# Substitutions in a minibinder against muscle fatty acid-binding protein

The target is muscle fatty acid-binding protein from Elateroidea.

Target sequence: MALDAFLGKKYKLESSENFDEYLKAIGVNIMLRKVANTASPVVELTKSGDQYTISSVTTFRTIVVSFKDGVEFETDTVDGRKVKSTITVDGTTLHEVQKDASGKEHTIDRLFSENEIKMVLKYDDIVCIRIYKSQ

Starting binder sequence: QEERKLSFYIYKDGDDFILRAFDEKGNEVLEAPYDSENDAVNAALALYATAKISYSSGEIKTYRAKSDKGRATLNYLFRQ

Predicted starting complex, target first:
């Protein structure tokens, strides 16, 4: 598993491009966008058996998401509704597709390398790029 | 683990209500202006379900979130 080379490594957010525009497009009010834009997460991927776990550590709290490759799971969306999400492993990329009850999709790609994670968030015509650098 | 160790302050600066948050070491981890006191309070409640907020008057108020929606939204955003 090519992705396994990066298990246990910590990556800290270094730059964001279009994040506020992305958050606005997906319906996050300005009050919460101000808090989100101040977060500087440290991300780590781990694996136990066939279960992957992504942890995101911020000054405010730690968020943990666990998934199996290609197995759909339910998670909350920005407005408190439930969405179905599927994360697939493709080489050194985690490809996430979320589809809400209205059928609207957005994608989140996490491209892992020794020195960084390139996170690509797409919704409608907006592409948000977030770069995490290895610590 | 959920952290409930931030100190919150709200003060008025012109027409803005400034929310400041400090960690236990005294470092400022959030400073943001809001259009109303209620918006600033709700931002703190999106971080913690219960927030103890100090005001420039010397008054200290404790607030409790009426729902989990703000916290759930921030949980989603902090994964990004």
């Amino acid at each position: 598993m090519a992705l396994d080379a990066f298990l246990g490594k910590k990556y800290k957010l270094e730059s964001s491009e279009n994040f506020d525009e992305y958050l606005k497009a997906i319906g996050v009010n300005i009050m919460l966008r101000k808090v989100a834009n101040t977060a500087s997460p440290v991300v780590e991927l781990t694996k136990s058996g066939d279960q992957y776990t992504i942890s995101s550590v911020t000054t405010f709290r730690t968020i943990v998401v666990s998934f199996k490759d290609g197995v759909e799971f339910e998670t909350d969306t920005v407005d408190g509704r439930k969405v179905k999400s599927t994360i697939t492993v493709d080489g050194t990329t985690l490809h996430e597709v979320q589809k809400d009850a209205s059928g609207k999709e957005h994608t989140i790609d996490r491209l892992f390398s020794e020195n960084e994670i390139k996170m690509v968030l797409k919704y409608d015509d907006i592409v948000c790029i977030r770069i995490y650098k290895s610590q | 683990q959920e952290e409930r160790k931030l100190s919150f302050y709200i003060y008025k600066d012109g027409d803005d209500f400034i929310l400041r948050a400090f960690d236990e070491k005294g470092n400022e981890v959030l400073e943001a202006p809001y259009d109303s006191e209620n918006d600033a309070v709700n931002a703190a409640l999106a971080l913690y379900a219960t927030a103890k907020i100090s005001y420039s008057s010397g008054e200290i108020k404790t607030y409790r979130a009426k729902s989990d929606k703000g916290r759930a939204t921030l949980n989603y955003l902090f994964r990004q």

All structures and binding outcomes described here are computed predictions, not measurements.

1. G70Y, in the binder's second helix, ranks better than the starting design. Glycine only grazes target L32, whereas tyrosine lies against both M31 and L32 on a target helix. Covering these hydrophobic side chains with a ring probably outweighs the loss of a backbone hydrogen bond from binder R71 to target R61. This variant becomes the parent sequence.

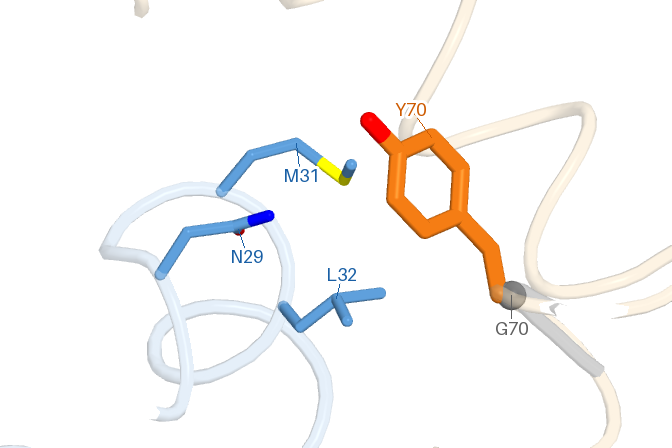
G70Y beside target N29, M31 and L32, with the old side chain gray, the new one orange and target residues blue. Throughout, dashed lines are the polar contacts of just the one model drawn; a bond that most other predictions lack is treated as absent in the text.

2. L47Q, in the first helix, brings a large predicted loss. Leucine touches target V35 and F60, and its backbone hydrogen-bonds to R61. Glutamine keeps the F60 contact and the backbone bond, and adds a hydrogen bond to R61, but lets go of V35. The new bond seems a poor exchange for placing a polar amide in hydrophobic surroundings. L47 stays.

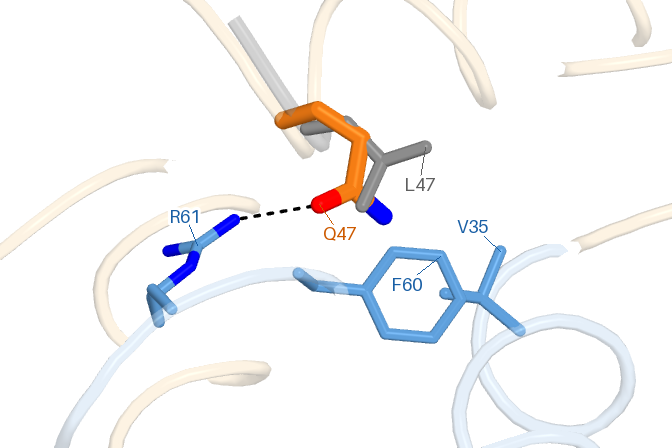
L47Q with target V35, F60 and R61.

3. R4L, in the N-terminal loop, leaves the ranking about level. Arginine only brushes target T59 and F60, while leucine rests against T59 and forms a backbone-to-backbone hydrogen bond with F60. These additions bring no evident benefit, and the parent sequence is kept.

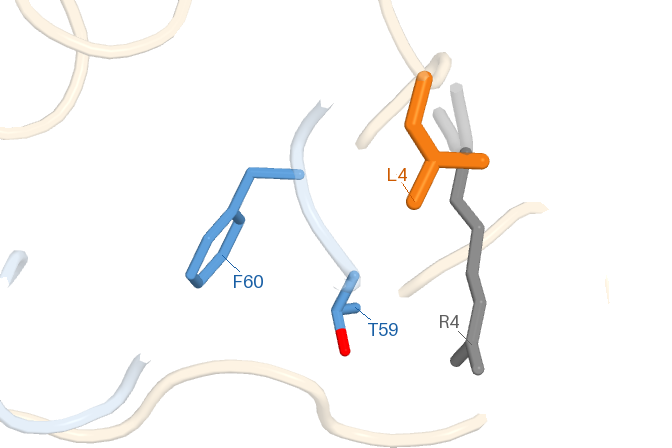
R4L near target T59 and F60.

4. With E31K/A72R, the design ranks better. Binder position 31, in the third strand, has no steady target contact as either residue. In the second helix, A72 has none either, but arginine reaches a salt bridge with target D76 and a hydrogen bond to the G80 backbone. That pairing is the likelier source of the gain, although neither substitution is tested alone. Both are carried forward.

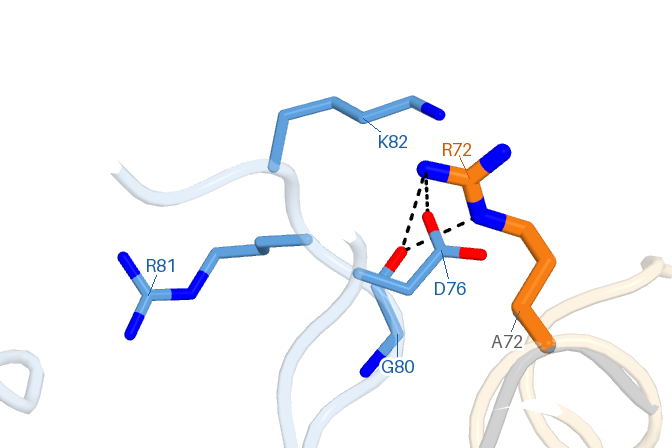
A72R with target D76, G80, R81 and K82.

5. S54K/Y70G/R72E gives a predicted loss. Position 54, in the fourth strand, stays clear of the target. Returning to G70 gives up most of the contact with target M31 and L32, consistent with trial 1. E72 hydrogen-bonds to target T77 but loses the links to D76 and G80, and its negative charge is ill suited to the nearby aspartate. Either helix substitution could contribute, and the parent sequence stands.

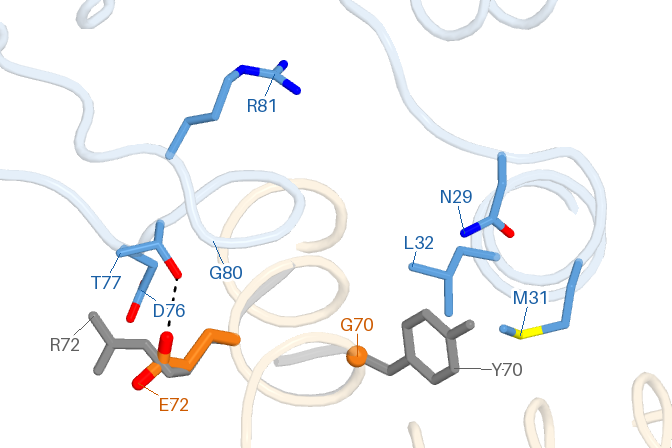
R72E and Y70G with target M31, L32, D76, T77 and G80.

6. F78W, late in the second helix, ranks about the same as the parent sequence. Phenylalanine sits among target A39, T58, F60 and R61, with a backbone hydrogen bond to S56. Tryptophan extends the contact to A36 and I63 and hydrogen-bonds to the A36 backbone, but the S56 bond disappears. The site appears to accommodate a larger ring without rewarding it, and the substitution is dropped.

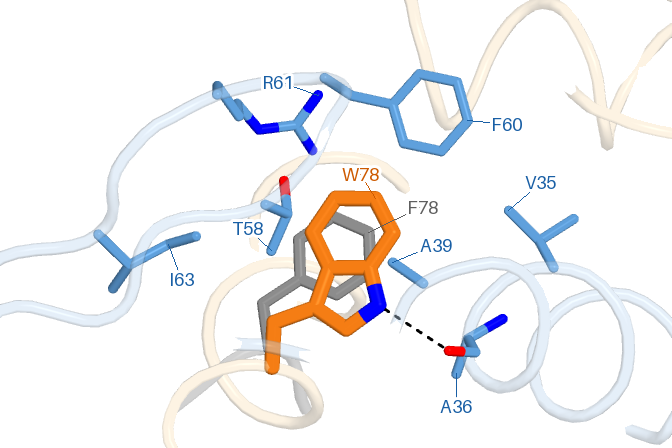
F78W among target A36, A39, T58, F60, R61 and I63.

7. R4F/R79G produces no clear predicted change. F4 loses the hydrogen bond that arginine makes to the target T59 backbone in the current parent sequence. At the end of the second helix, G79 gives up firm contact with target I63 and V65 and a salt bridge with E96, but also removes a positive charge close to target R110. These effects may offset one another. Neither substitution is kept.

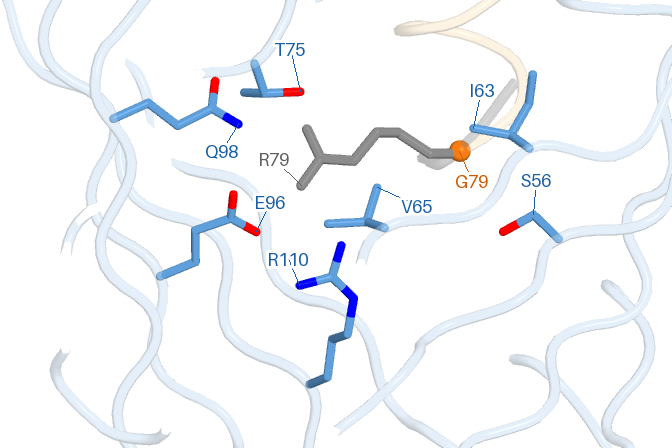
R79G near target I63, V65, E96 and R110.

8. L6Q/A43L ranks worse. In the N-terminal loop, Q6 loses leucine's contact with target F60 and only skims T59. In the first helix, L43 reaches target V35 as well as M31, but binder L47 and L74 both lose V35. The bulkier residue may displace its neighbors, though the polar Q6 could also be responsible. The parent sequence is unchanged.

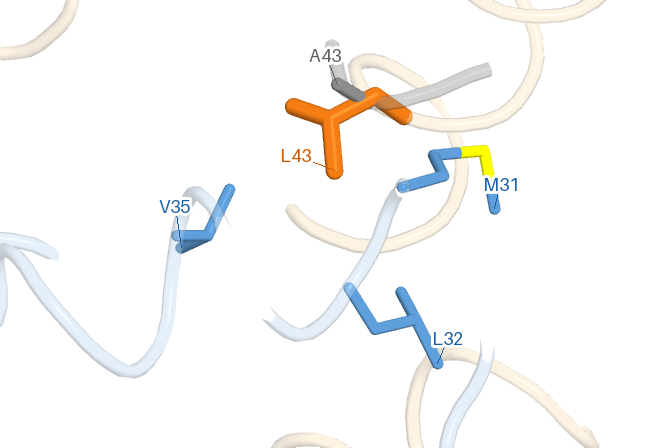
A43L beside target M31, L32 and V35.

9. A predicted loss follows from T73V/L77M, both in the second helix. Valine resembles threonine in shape and still meets target L32 and V78, adding V28, but it has no hydroxyl, and the hydrogen bonds to the target V78 and G80 backbone vanish. M77 adds target L23 and L32 to leucine's V28 and A36. The extra hydrophobic contact may not repay the missing bonds, although the two effects are not separated. Both substitutions are discarded.

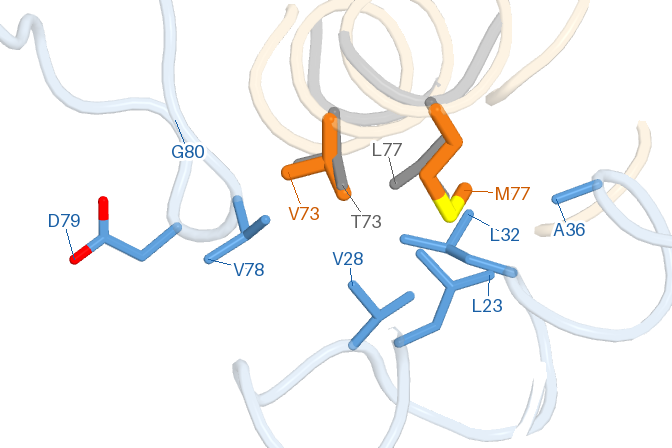
T73V and L77M with target L23, V28, L32, A36, V78 and G80.

10. N38D/E59S/R72I ranks far worse, and the binder can no longer be placed on the target with confidence. N38 in the first helix and E59 in the fifth strand have no steady target contacts in the parent sequence. Isoleucine cannot reproduce R72's salt bridge with target D76, but the starting design binds in the model with alanine there, so this alone does not explain the size of the loss. None is retained.

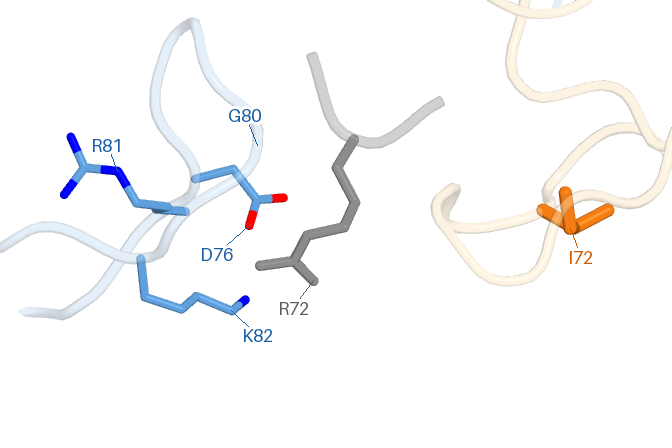
R72I, with the variant laid onto the earlier design's pose, near target D76, G80, R81 and K82.

11. For E3Y/L6I/Y34R, the prediction is a loss. In the N-terminal loop, Y3 turns a glancing contact with target R61 into a closer, hydrogen-bonded one, and I6 preserves contact with F60. In the third strand, Y34 lies against target M31 and K34 and hydrogen-bonds to the M31 backbone, whereas arginine hardly engages either. A positive charge beside a lysine and a hydrophobic methionine is a plausible cause. The parent sequence remains.

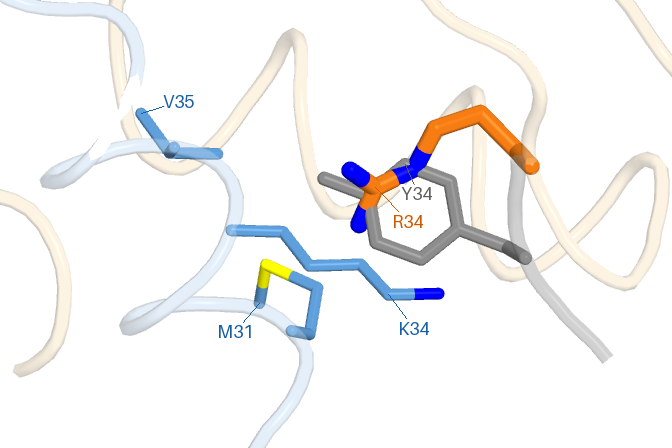
Y34R beside target M31, K34 and V35.

12. F78I ranks worse. Isoleucine contacts target T58, R61 and I63, but loses phenylalanine's contacts with A39 and F60 and its backbone hydrogen bond to S56. Binder L30 also parts from F60. Since tryptophan maintains contact with F60 and holds its rank, weaker coverage of that ring may matter here. F78 is kept.

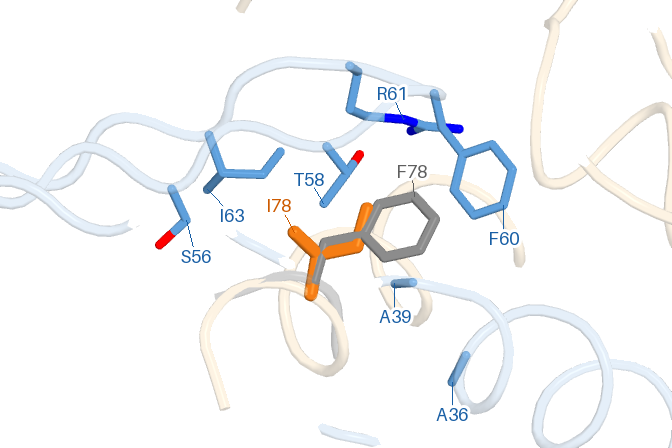
F78I among target A39, S56, T58, F60, R61 and I63.

13. L77I/Q80L yields a predicted gain. I77 keeps target V28 and A36 and also reaches F19 and L23. At the C-terminus, L80 retains glutamine's contacts with target F19 and L121 and the backbone hydrogen bonds to R130 and Y132, while adding I108. Leucine plausibly suits these nonpolar neighbors better than an amide does, but the credit cannot be divided. Both substitutions enter the parent sequence.

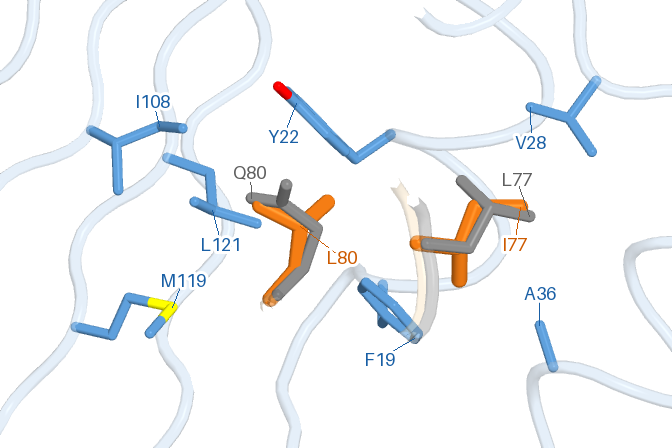
Q80L and L77I with target F19, V28, A36, I108 and L121.

14. L30A/A43L ranks far worse. In the third strand, L30 spans target V35, T38 and F60, while alanine reaches only F60. L43 again picks up V35 while binder L47 loses it, as in trial 8. Stripping side-chain bulk from one side of this hydrophobic patch and crowding another may explain the result, though neither substitution is isolated. Both are set aside.

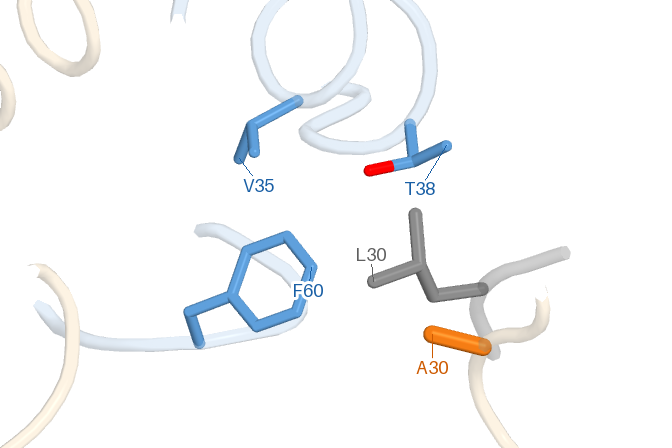
L30A with target V35, T38 and F60.

15. Y34L/F78V/R79K ranks better. L34 loses tyrosine's hydrogen bond but, unlike arginine, stays against target M31 and K34. V78 gives up target A39 and the backbone bond to S56, yet touches S56, T58, R61, I63 and, unlike isoleucine, F60. K79 retains only target I63, shedding the V65 contact, the E96 salt bridge and the like-charge approach to R110. Binder V29 also gains a backbone hydrogen bond to target T59 and contact with F60. The contacts single out no cause for the gain, and all three substitutions are carried forward.

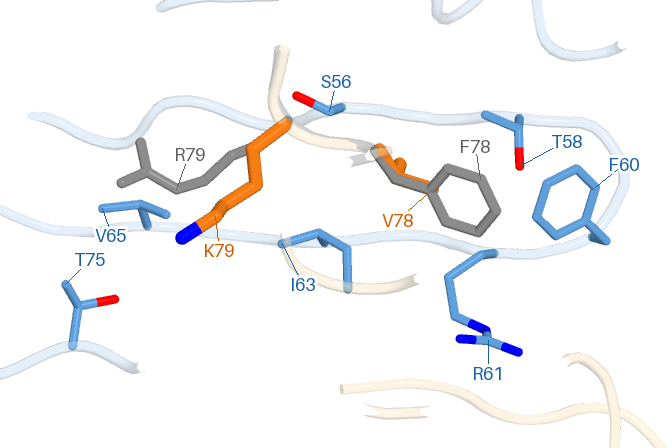
F78V and R79K with target S56, T58, F60, R61, I63 and V65.

16. N42Q/L80F makes little difference to the ranking. Position 42, in the first helix, only grazes target M31 with either amide. F80 preserves leucine's contacts with target F19 and L121 and its backbone bonds, and also touches I108 and M119. There appears to be room for a ring but no clear advantage in one, so the parent sequence stays.

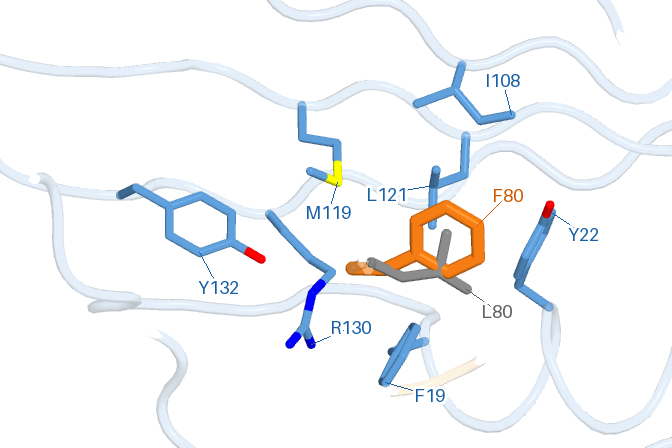
L80F among target F19, I108, M119, L121, R130 and Y132.

17. R4M ranks level with the parent sequence. Methionine trades arginine's hydrogen bond to the target T59 backbone for contact with F60. Together with the leucine and phenylalanine variants, this suggests that the side chain at this loop position matters little. R4 is retained.

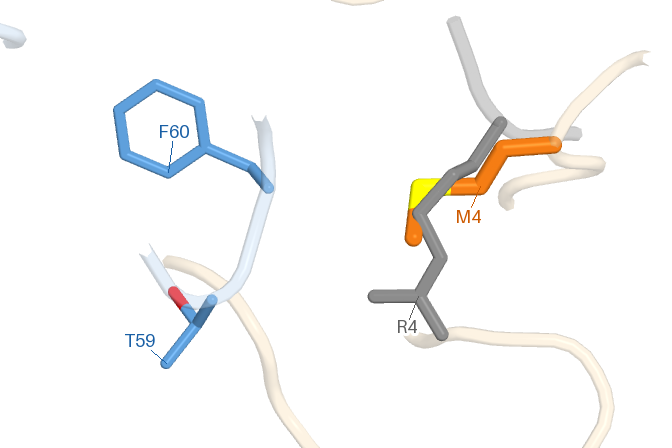
R4M near target T59 and F60.

The best design comes from trial 15 and carries E31K/Y34L/G70Y/A72R/L77I/F78V/R79K/Q80L. It ranks far better than the starting design, and its interface is predicted with confidence.

Final binder sequence: QEERKLSFYIYKDGDDFILRAFDEKGNEVLKAPLDSENDAVNAALALYATAKISYSSGEIKTYRAKSDKYRRTLNYIVKL

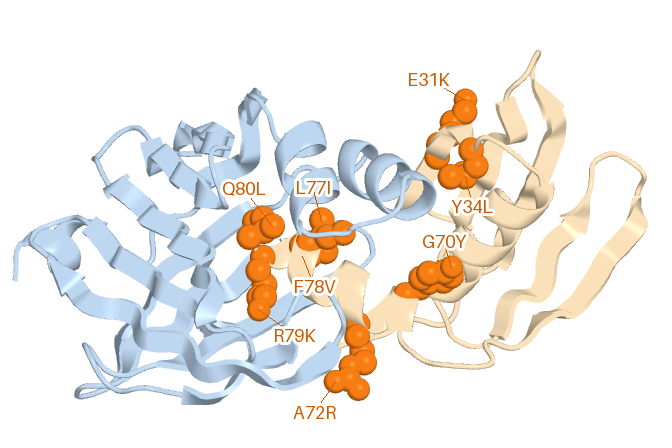
The final complex, with the target pale blue, the binder pale orange and side chains that differ from the start as orange spheres.

The predictions favor a binder whose second helix and C-terminus carry much of the interface, supported by the first helix and third strand. Hydrophobic coverage of target M31, L32, V35 and F60 is the recurring preference, with tyrosine at binder position 70 and leucine at 30 and 47. Tyrosine or leucine suits position 34. I77 and a hydrophobic residue at 80 fit the nonpolar region around target F19, L23, V28 and L121. Position 78 accepts an aromatic ring or, with the accompanying substitutions, valine, all of which reach target F60.

The favored polar contacts are binder R72 with target D76, binder T73 with the target V78 backbone, and the terminal backbone with target R130 and Y132. Position 4 is permissive, and larger rings at 78 and 80 offer no clear predicted gain.

The clearest substitutions to avoid are L47Q and F78I, each unfavorable on its own. Evidence from combined substitutions also argues, less firmly, against shrinking L30, enlarging A43, placing arginine at 34, removing the T73 hydroxyl, or making position 72 acidic.